The starting design is an 86-residue helical minibinder that rests its first and fourth helices against large ribosomal subunit protein bL21 from a Chloroflexota bacterium. All structures and binding effects described here come solely from computation.

Target: MYAIIRSGGKQYRVREGDRINVDQIDLPAGSDVILDEVLIIEEDAQTKVGTPLVNGASVSATIEAHIRDKKVTYFHYKSKTRQKRMRGHRQHLTSLQINTITTG

Starting design: SERRYLLLMIRNIIRIARRARDNENVRRVLRILEMLLEAGEPSREDVEEMIRILEDEEDDKIAKIVYRNLKLLLRAVIEEEEEERQ

In silico complex, binder last:
């Protein structure tokens, strides 16, 4: 069984027990969260597709950590010295432990 | 700000607690959380009271999750109080 969820405008495919990195959630590590923007539930021979969300479906998760995963490079328009130097901008991510998927 | 952060934590705990409205003790905690959200200033004493209401819940999974997250809220409230004294 898996779910497709939306968090921070992005979509993630998850199973119970997965650990995923999502765009930052503004809660401390150790917090439990309910992800209720469920787009698809796939369970054995049955697929539930949301219109846009699957009613009654949710994903329970725990915030394990807040991390910086990769740098996003963009140009900083100020001086010639700064224009010659590429600046890294780190995305802030939240590591989630997926606990339970509720199908509705 | 730190106060905005505390209110985000309270809103999150409210969302969790609403899934166990059949539990009398969770309903009591939910009422206190909603009052704190409206007041905009969570007190240490109110968070401690909510923790006491739920500390003996052993069989209700949602109540135990609410309890765990209330302890995180208490830590954050204490940290906010310490910062205000500096």
């Amino acid at each position: 069984m898996y779910a497709i969820i939306r968090s921070g405008g992005k979509q993630y495919r998850v199973r119970e027990g997965d650990r995923i990195n999502v765009d930052q959630i503004d809660l401390p590590a150790g917090s439990d969260v309910i992800l209720d923007e469920v787009l698809i539930i796939e369970e054995d021979a049955q697929t539930k597709v949301g219109t846009p969300l699957v009613n009654g479906a949710s994903v329970s998760a725990t915030i394990e950590a807040h991390i910086r995963d990769k740098k996003v490079t963009y140009f900083h328009y100020k001086s010639k010295t700064r224009q010659k130097r590429m600046r890294g901008h780190r995305q802030h991510l939240t590591s989630l432990q997926i606990n339970t998927i509720t199908t509705g | 700000s730190e106060r905005r952060y505390l209110l985000l934590m309270i809103r999150n705990i409210i969302r969790i607690a609403r899934r166990a409205r059949d539990n009398e003790n969770v309903r009591r905690v939910l009422r206190i959380l909603e009052m704190l959200l409206e007041a905009g200033e969570p007190s240490r004493e109110d968070v401690e009271e909510m923790i006491r209401i739920l500390e003996d819940e052993e069989d209700d999974k949602i109540a135990k999750i609410v309890y765990r997250n209330l302890k995180l809220l208490l830590r954050a409230v204490i940290e906010e109080e310490e910062e205000e004294r500096q």

On helix 1, the binder's Tyr5 and Met9 cover the target's Asp26–Pro28 loop. Asn12 and Arg15 hydrogen-bond to the backbone of target Asp32 and Ile34, respectively, and Arg15 also pairs with Asp36. Ile16 and Arg19 lie against Ile34. From helix 4, Ile65, Arg68 and Asn69 converge on target Asp32, while Leu72 covers Gly30 and Ser31. This design is the first reference, the running best against which edits are compared.

## Round 1

Tyr5Glu/Asn69Asp is far less likely to bind, by the model, and has no reliable pose. Tyr5 covered the target loop, and Asn69 hydrogen-bonded to both the backbone and side chain of target Asp32. Each edit puts an acid near a target aspartate, so repulsion is plausible.

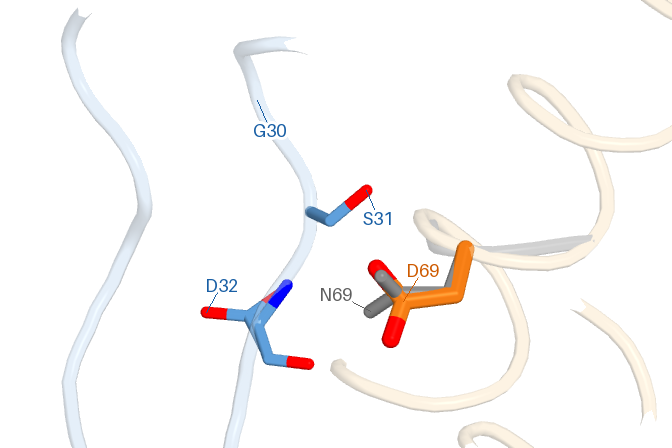
Asn69Asp overlaid on the earlier pose near target Gly30, Ser31 and Asp32, with the old side chain gray, the new one orange and the target blue. In every panel, a dashed line is a polar contact in that particular model; the discussion ignores those that don't recur across predictions.

## Round 2

Arg19His/Lys61Arg is predicted to bind more tightly and becomes the reference. His19 keeps the packing on target Ile34 but gives up a hydrogen bond to Ser58. Arg61 reaches target Thr100, where lysine had no stable contact. Among the binder's unedited residues, Tyr5 gains a backbone hydrogen bond to Leu27 and Arg15 loses its bond to Ile34. Either edit could supply the benefit.

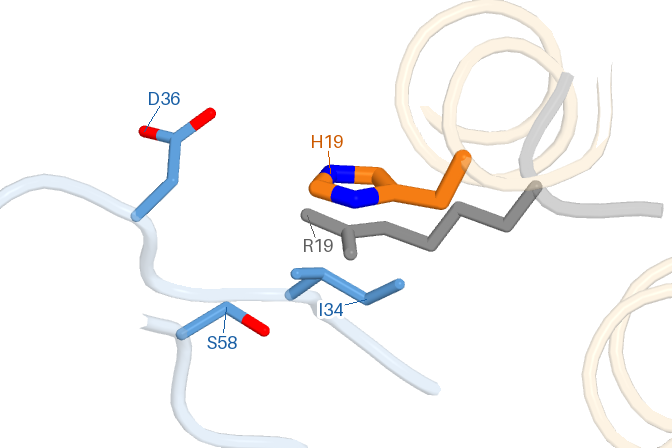
Arg19His beside target Ile34, Asp36 and Ser58.

## Round 3

Leu8Ala/Met9Leu leaves predicted binding essentially unchanged and is not kept. Position 8 only grazes the target loop before and after, and leucine takes over methionine's hydrophobic contact with Pro28. Binder Arg61 gains a hydrogen bond to Thr102 as Tyr5 loses its bond to Leu27.

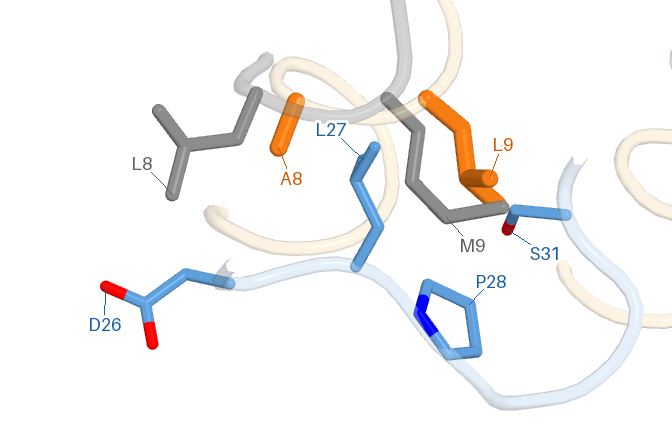
Leu8Ala/Met9Leu near target Asp26, Leu27 and Pro28.

## Round 4

With Leu8Phe/Asn69Asp, the model finds binding much less likely and settles on no dependable pose. Leu8 was peripheral, whereas Asn69 was bonded to target Asp32. Aspartate lacks asparagine's hydrogen-bond-donating amide, making it the likelier cause, though phenylalanine may contribute.

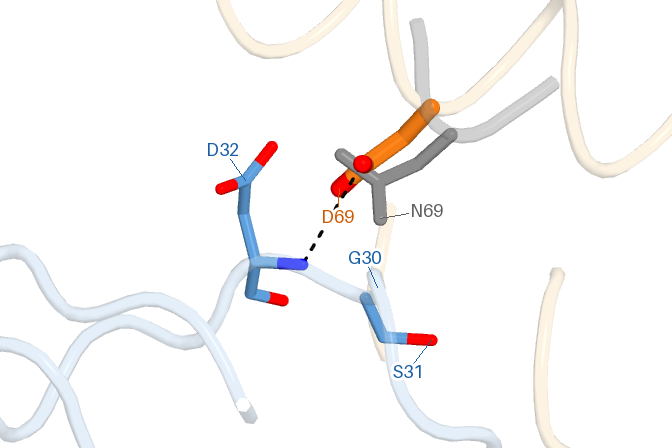
Asn69Asp beside target Gly30, Ser31 and Asp32.

## Round 5

Arg68Glu/Asn69Gln is also far less likely to bind, by the model, which cannot place it with confidence. Arg68 formed a salt bridge with target Asp32 and a backbone hydrogen bond to Gly30. Glutamate reverses that charge, while glutamine's extra carbon may misplace the amide at 69.

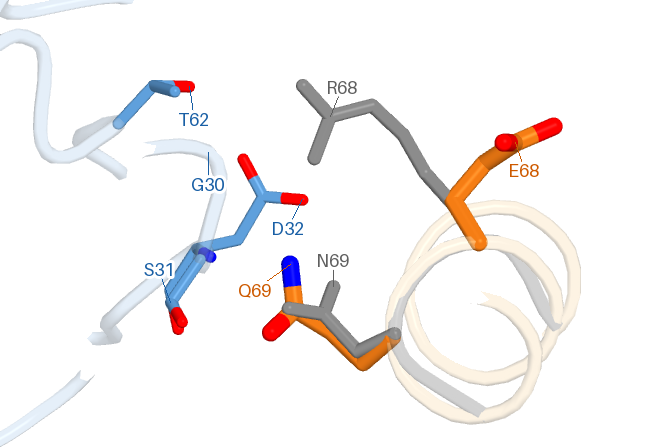
Arg68Glu/Asn69Gln overlaid on the earlier pose near target Gly30 and Asp32.

## Round 6

His19Trp/Arg61Tyr sharply lowers the modelled likelihood of binding, leaving the pose uncertain. His19 lay against target Ile34 and Arg61 against Thr100. Large, rigid rings may fit these sites poorly, but their effects cannot be separated.

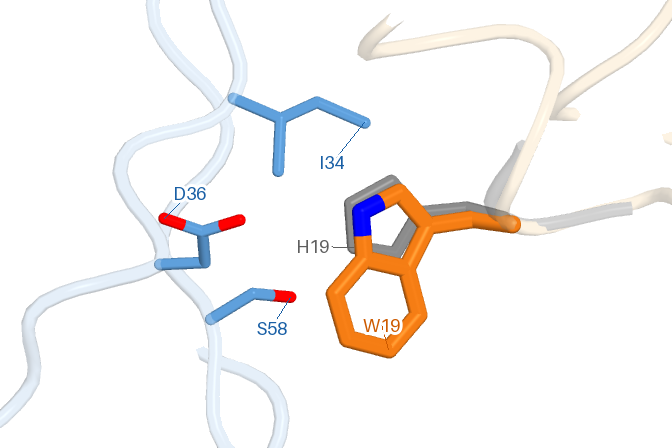
His19Trp overlaid on the earlier pose near target Ile34, Asp36 and Ser58.

## Round 7

Leu6Ala/Ile65Met is predicted to bind more tightly and is carried forward. Position 6 has no lasting target contact in either form. Ile65 touched only target Asp32, whereas the longer, flexible methionine also reaches Ile34. This added hydrophobic packing is a plausible explanation, although an indirect effect of Ala6 remains possible.

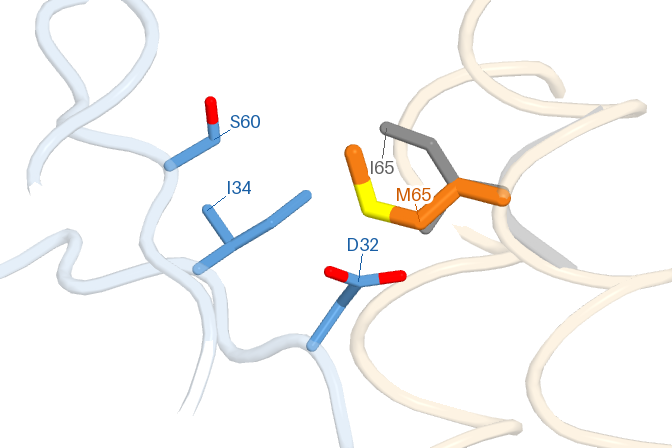
Ile65Met beside target Asp32, Ile34 and Ser60.

## Round 8

His19Phe/Leu72His is predicted to bind more weakly. Phe19 still lies against target Ile34, and His72 adds a backbone hydrogen bond to the existing contact with Gly30. However, binder Arg61 leaves Thr100 and Arg68 loses its bond to Gly30, which may outweigh the gain.

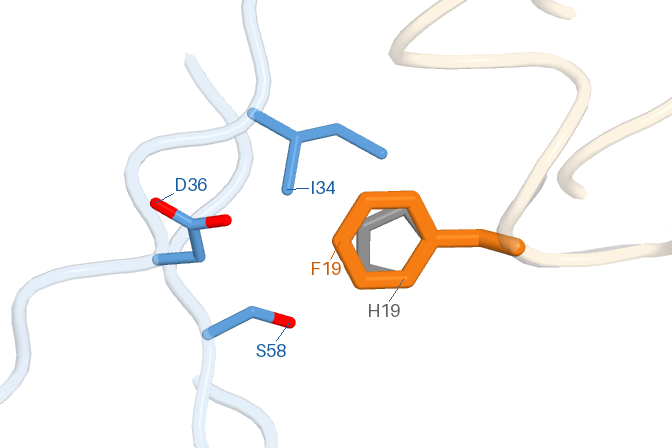
His19Phe beside target Ile34, Asp36 and Ser58.

## Round 9

For Tyr5Leu/Met65Tyr, predicted binding is weaker. Leu5 retains only Pro28 of the target loop. Tyr65 stays on Asp32 and hydrogen-bonds to Ser60, but abandons Ile34. Binder Asn69 and Leu72 pick up contact with Ser31, which may not make up for the lost hydrophobic packing.

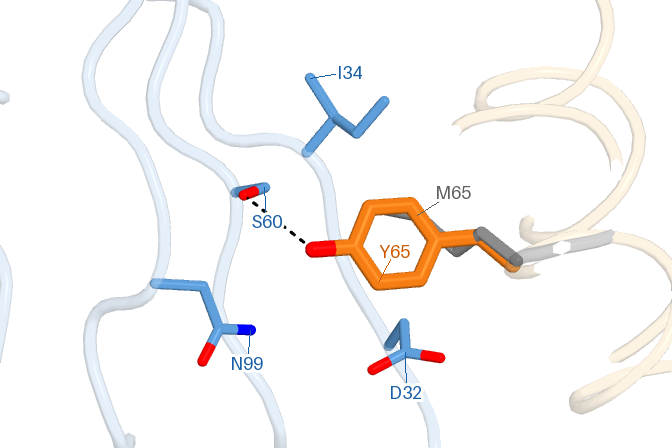
Met65Tyr beside target Asp32, Ile34 and Ser60.

## Round 10

Tyr5Thr/Arg15His is predicted to bind more tightly and becomes the reference. Thr5, like Leu5, touches only target Pro28, so broad coverage of the loop appears dispensable. His15 trades the salt bridge with target Asp36 for packing and a backbone hydrogen bond at Ile34. A closer fit to that strand may explain the gain, though neither edit is tested alone.

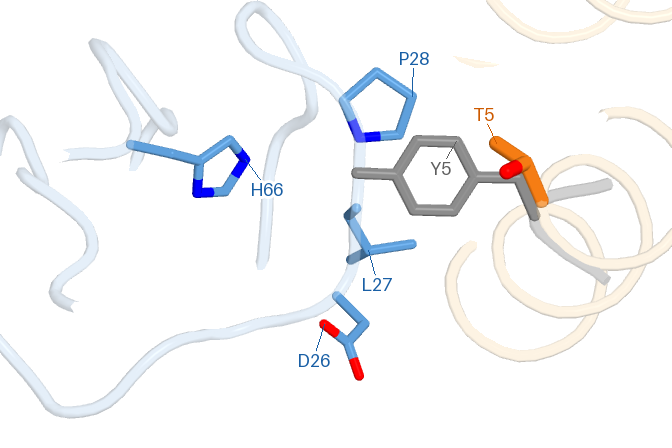
Tyr5Thr beside target Asp26, Leu27 and Pro28.

## Round 11

Leu8Phe/Asn69His is much less likely to bind, by the model, and yields no trustworthy pose. Phenylalanine again replaces a marginal loop contact. Histidine can donate hydrogen bonds, but its ring may not reproduce those from Asn69 to target Asp32.

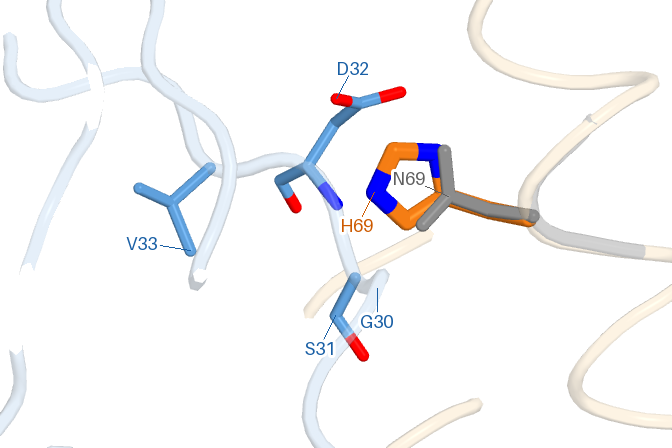
Asn69His overlaid on the earlier pose near target Ser31, Asp32 and Val33.

## Round 12

Arg61Gln/Leu72Ala makes binding far less likely in the model, with no well-defined pose. Arg61 by now only brushes target Ser60, Thr100 and Thr102, while Leu72 covers Gly30. Losing that cover, or a positive charge near an acidic surface, could matter, but such modest contacts do not fully explain the drop.

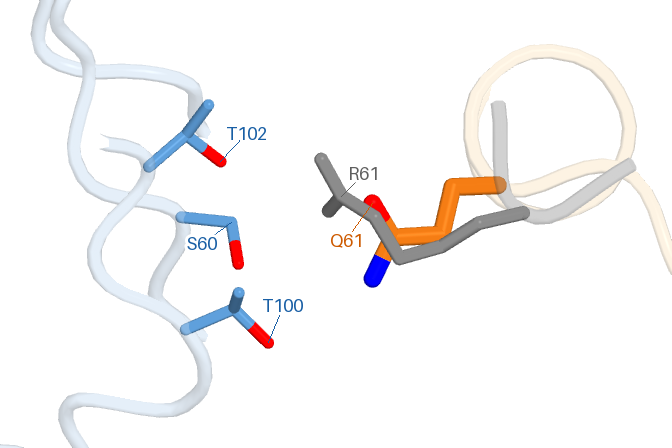
Arg61Gln overlaid on the earlier pose near target Ser60, Thr100 and Thr102.

## Round 13

The model rates Met9Phe/Asn69His far less likely to bind and offers no firm pose. Met9 rested on target Pro28. Replacing Asn69 again disturbs the bonding partner of target Asp32, although the bulkier Phe9 may share responsibility.

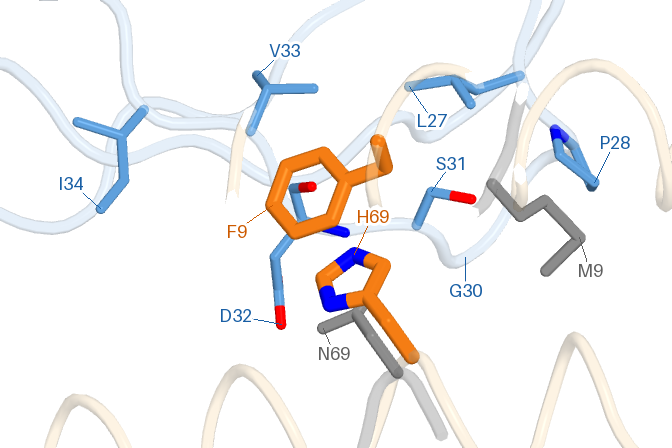
Met9Phe/Asn69His overlaid on the earlier pose near target Pro28 and Asp32.

## Round 14

Met9Phe/Arg68Gln is predicted to bind much more weakly. Phe9 preserves the contact with target Pro28, but neutral Gln68 loses the salt bridge and hardly reaches Asp32. Binder His19 gains packing and a hydrogen bond at Asp36. The missing charge pair is the likelier cause, consistent with round 5.

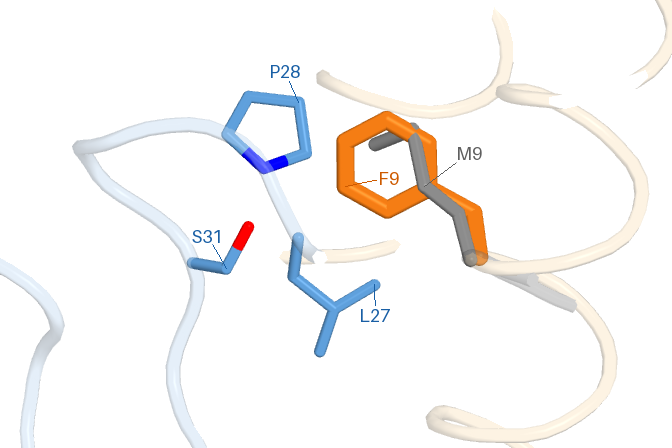
Met9Phe beside target Leu27, Pro28 and Ser31.

## Round 15

Met65Leu/Asn69His is far less likely to bind, by the model, and its placement is unresolved. Met65 spanned target Asp32 and Ile34, which leucine may be too short to do. The result also matches the earlier replacements of Asn69.

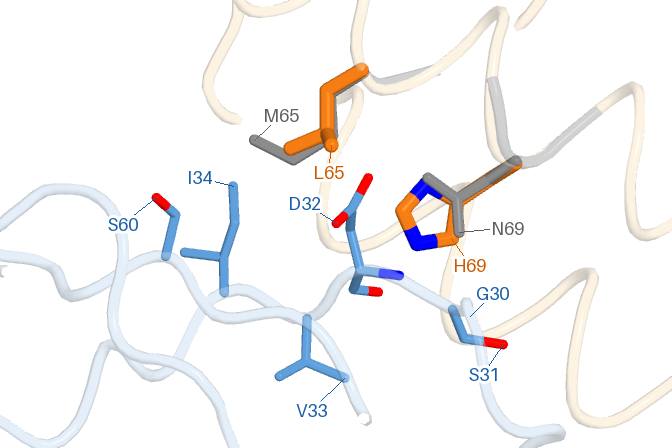
Met65Leu/Asn69His overlaid on the earlier pose near target Asp32 and Ile34.

## Round 16

Thr5Ile/Leu8Val is predicted to bind about as tightly as the reference and is not adopted. Ile5 loosens the contact with target Pro28, while Val8 settles against Leu27. Binder Arg4 gains a salt bridge to Asp26 and His19 a hydrogen bond to Asp36, without net benefit.

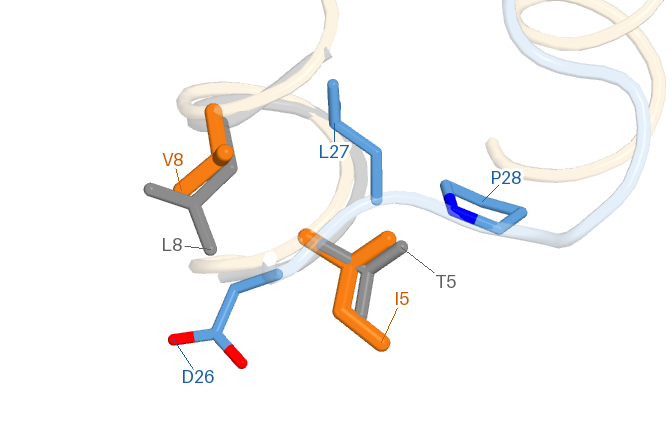
Thr5Ile/Leu8Val beside target Asp26, Leu27 and Pro28.

## Final design

The best design is the round 10 reference, carrying Tyr5Thr/Leu6Ala/Arg15His/Arg19His/Lys61Arg/Ile65Met. It has a confidently modelled interface and is predicted to bind much more tightly than the start.

Final sequence: SERRTALLMIRNIIHIARHARDNENVRRVLRILEMLLEAGEPSREDVEEMIRILEDEEDDRIAKMVYRNLKLLLRAVIEEEEEERQ

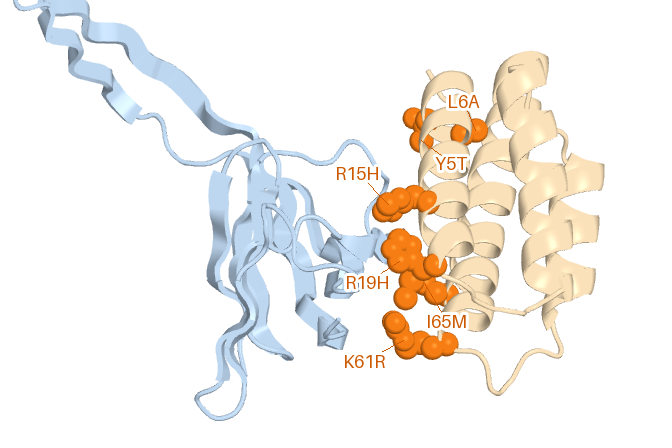
The final complex, with the target pale blue, the binder pale orange and side chains that differ from the start as orange spheres.

## What the target wants

The predictions favor a binder centered on the target's Gly30–Ile34 strand. At Asp32, they favor a positive charge from binder Arg68 and short amides from Asn69 and Asn12, the latter never varied. Every variant replacing Arg68 or Asn69 fares far worse, although each includes a second edit.

Around target Ile34, the predictions favor hydrophobic packing from binder Ile16 and flexible Met65, with compact, polar histidine rings at 15 and 19. Leu72 covers target Gly30, and Arg61 is best retained despite its light contact. The loop at target Pro28 appears more tolerant, accepting threonine or isoleucine at binder position 5 and methionine or leucine at 9.

Changes to avoid, by these predictions, are acids facing target Asp32, larger aromatics at binder positions 19 and 65, and extra peripheral hydrogen bonds gained at the expense of contacts with the central strand.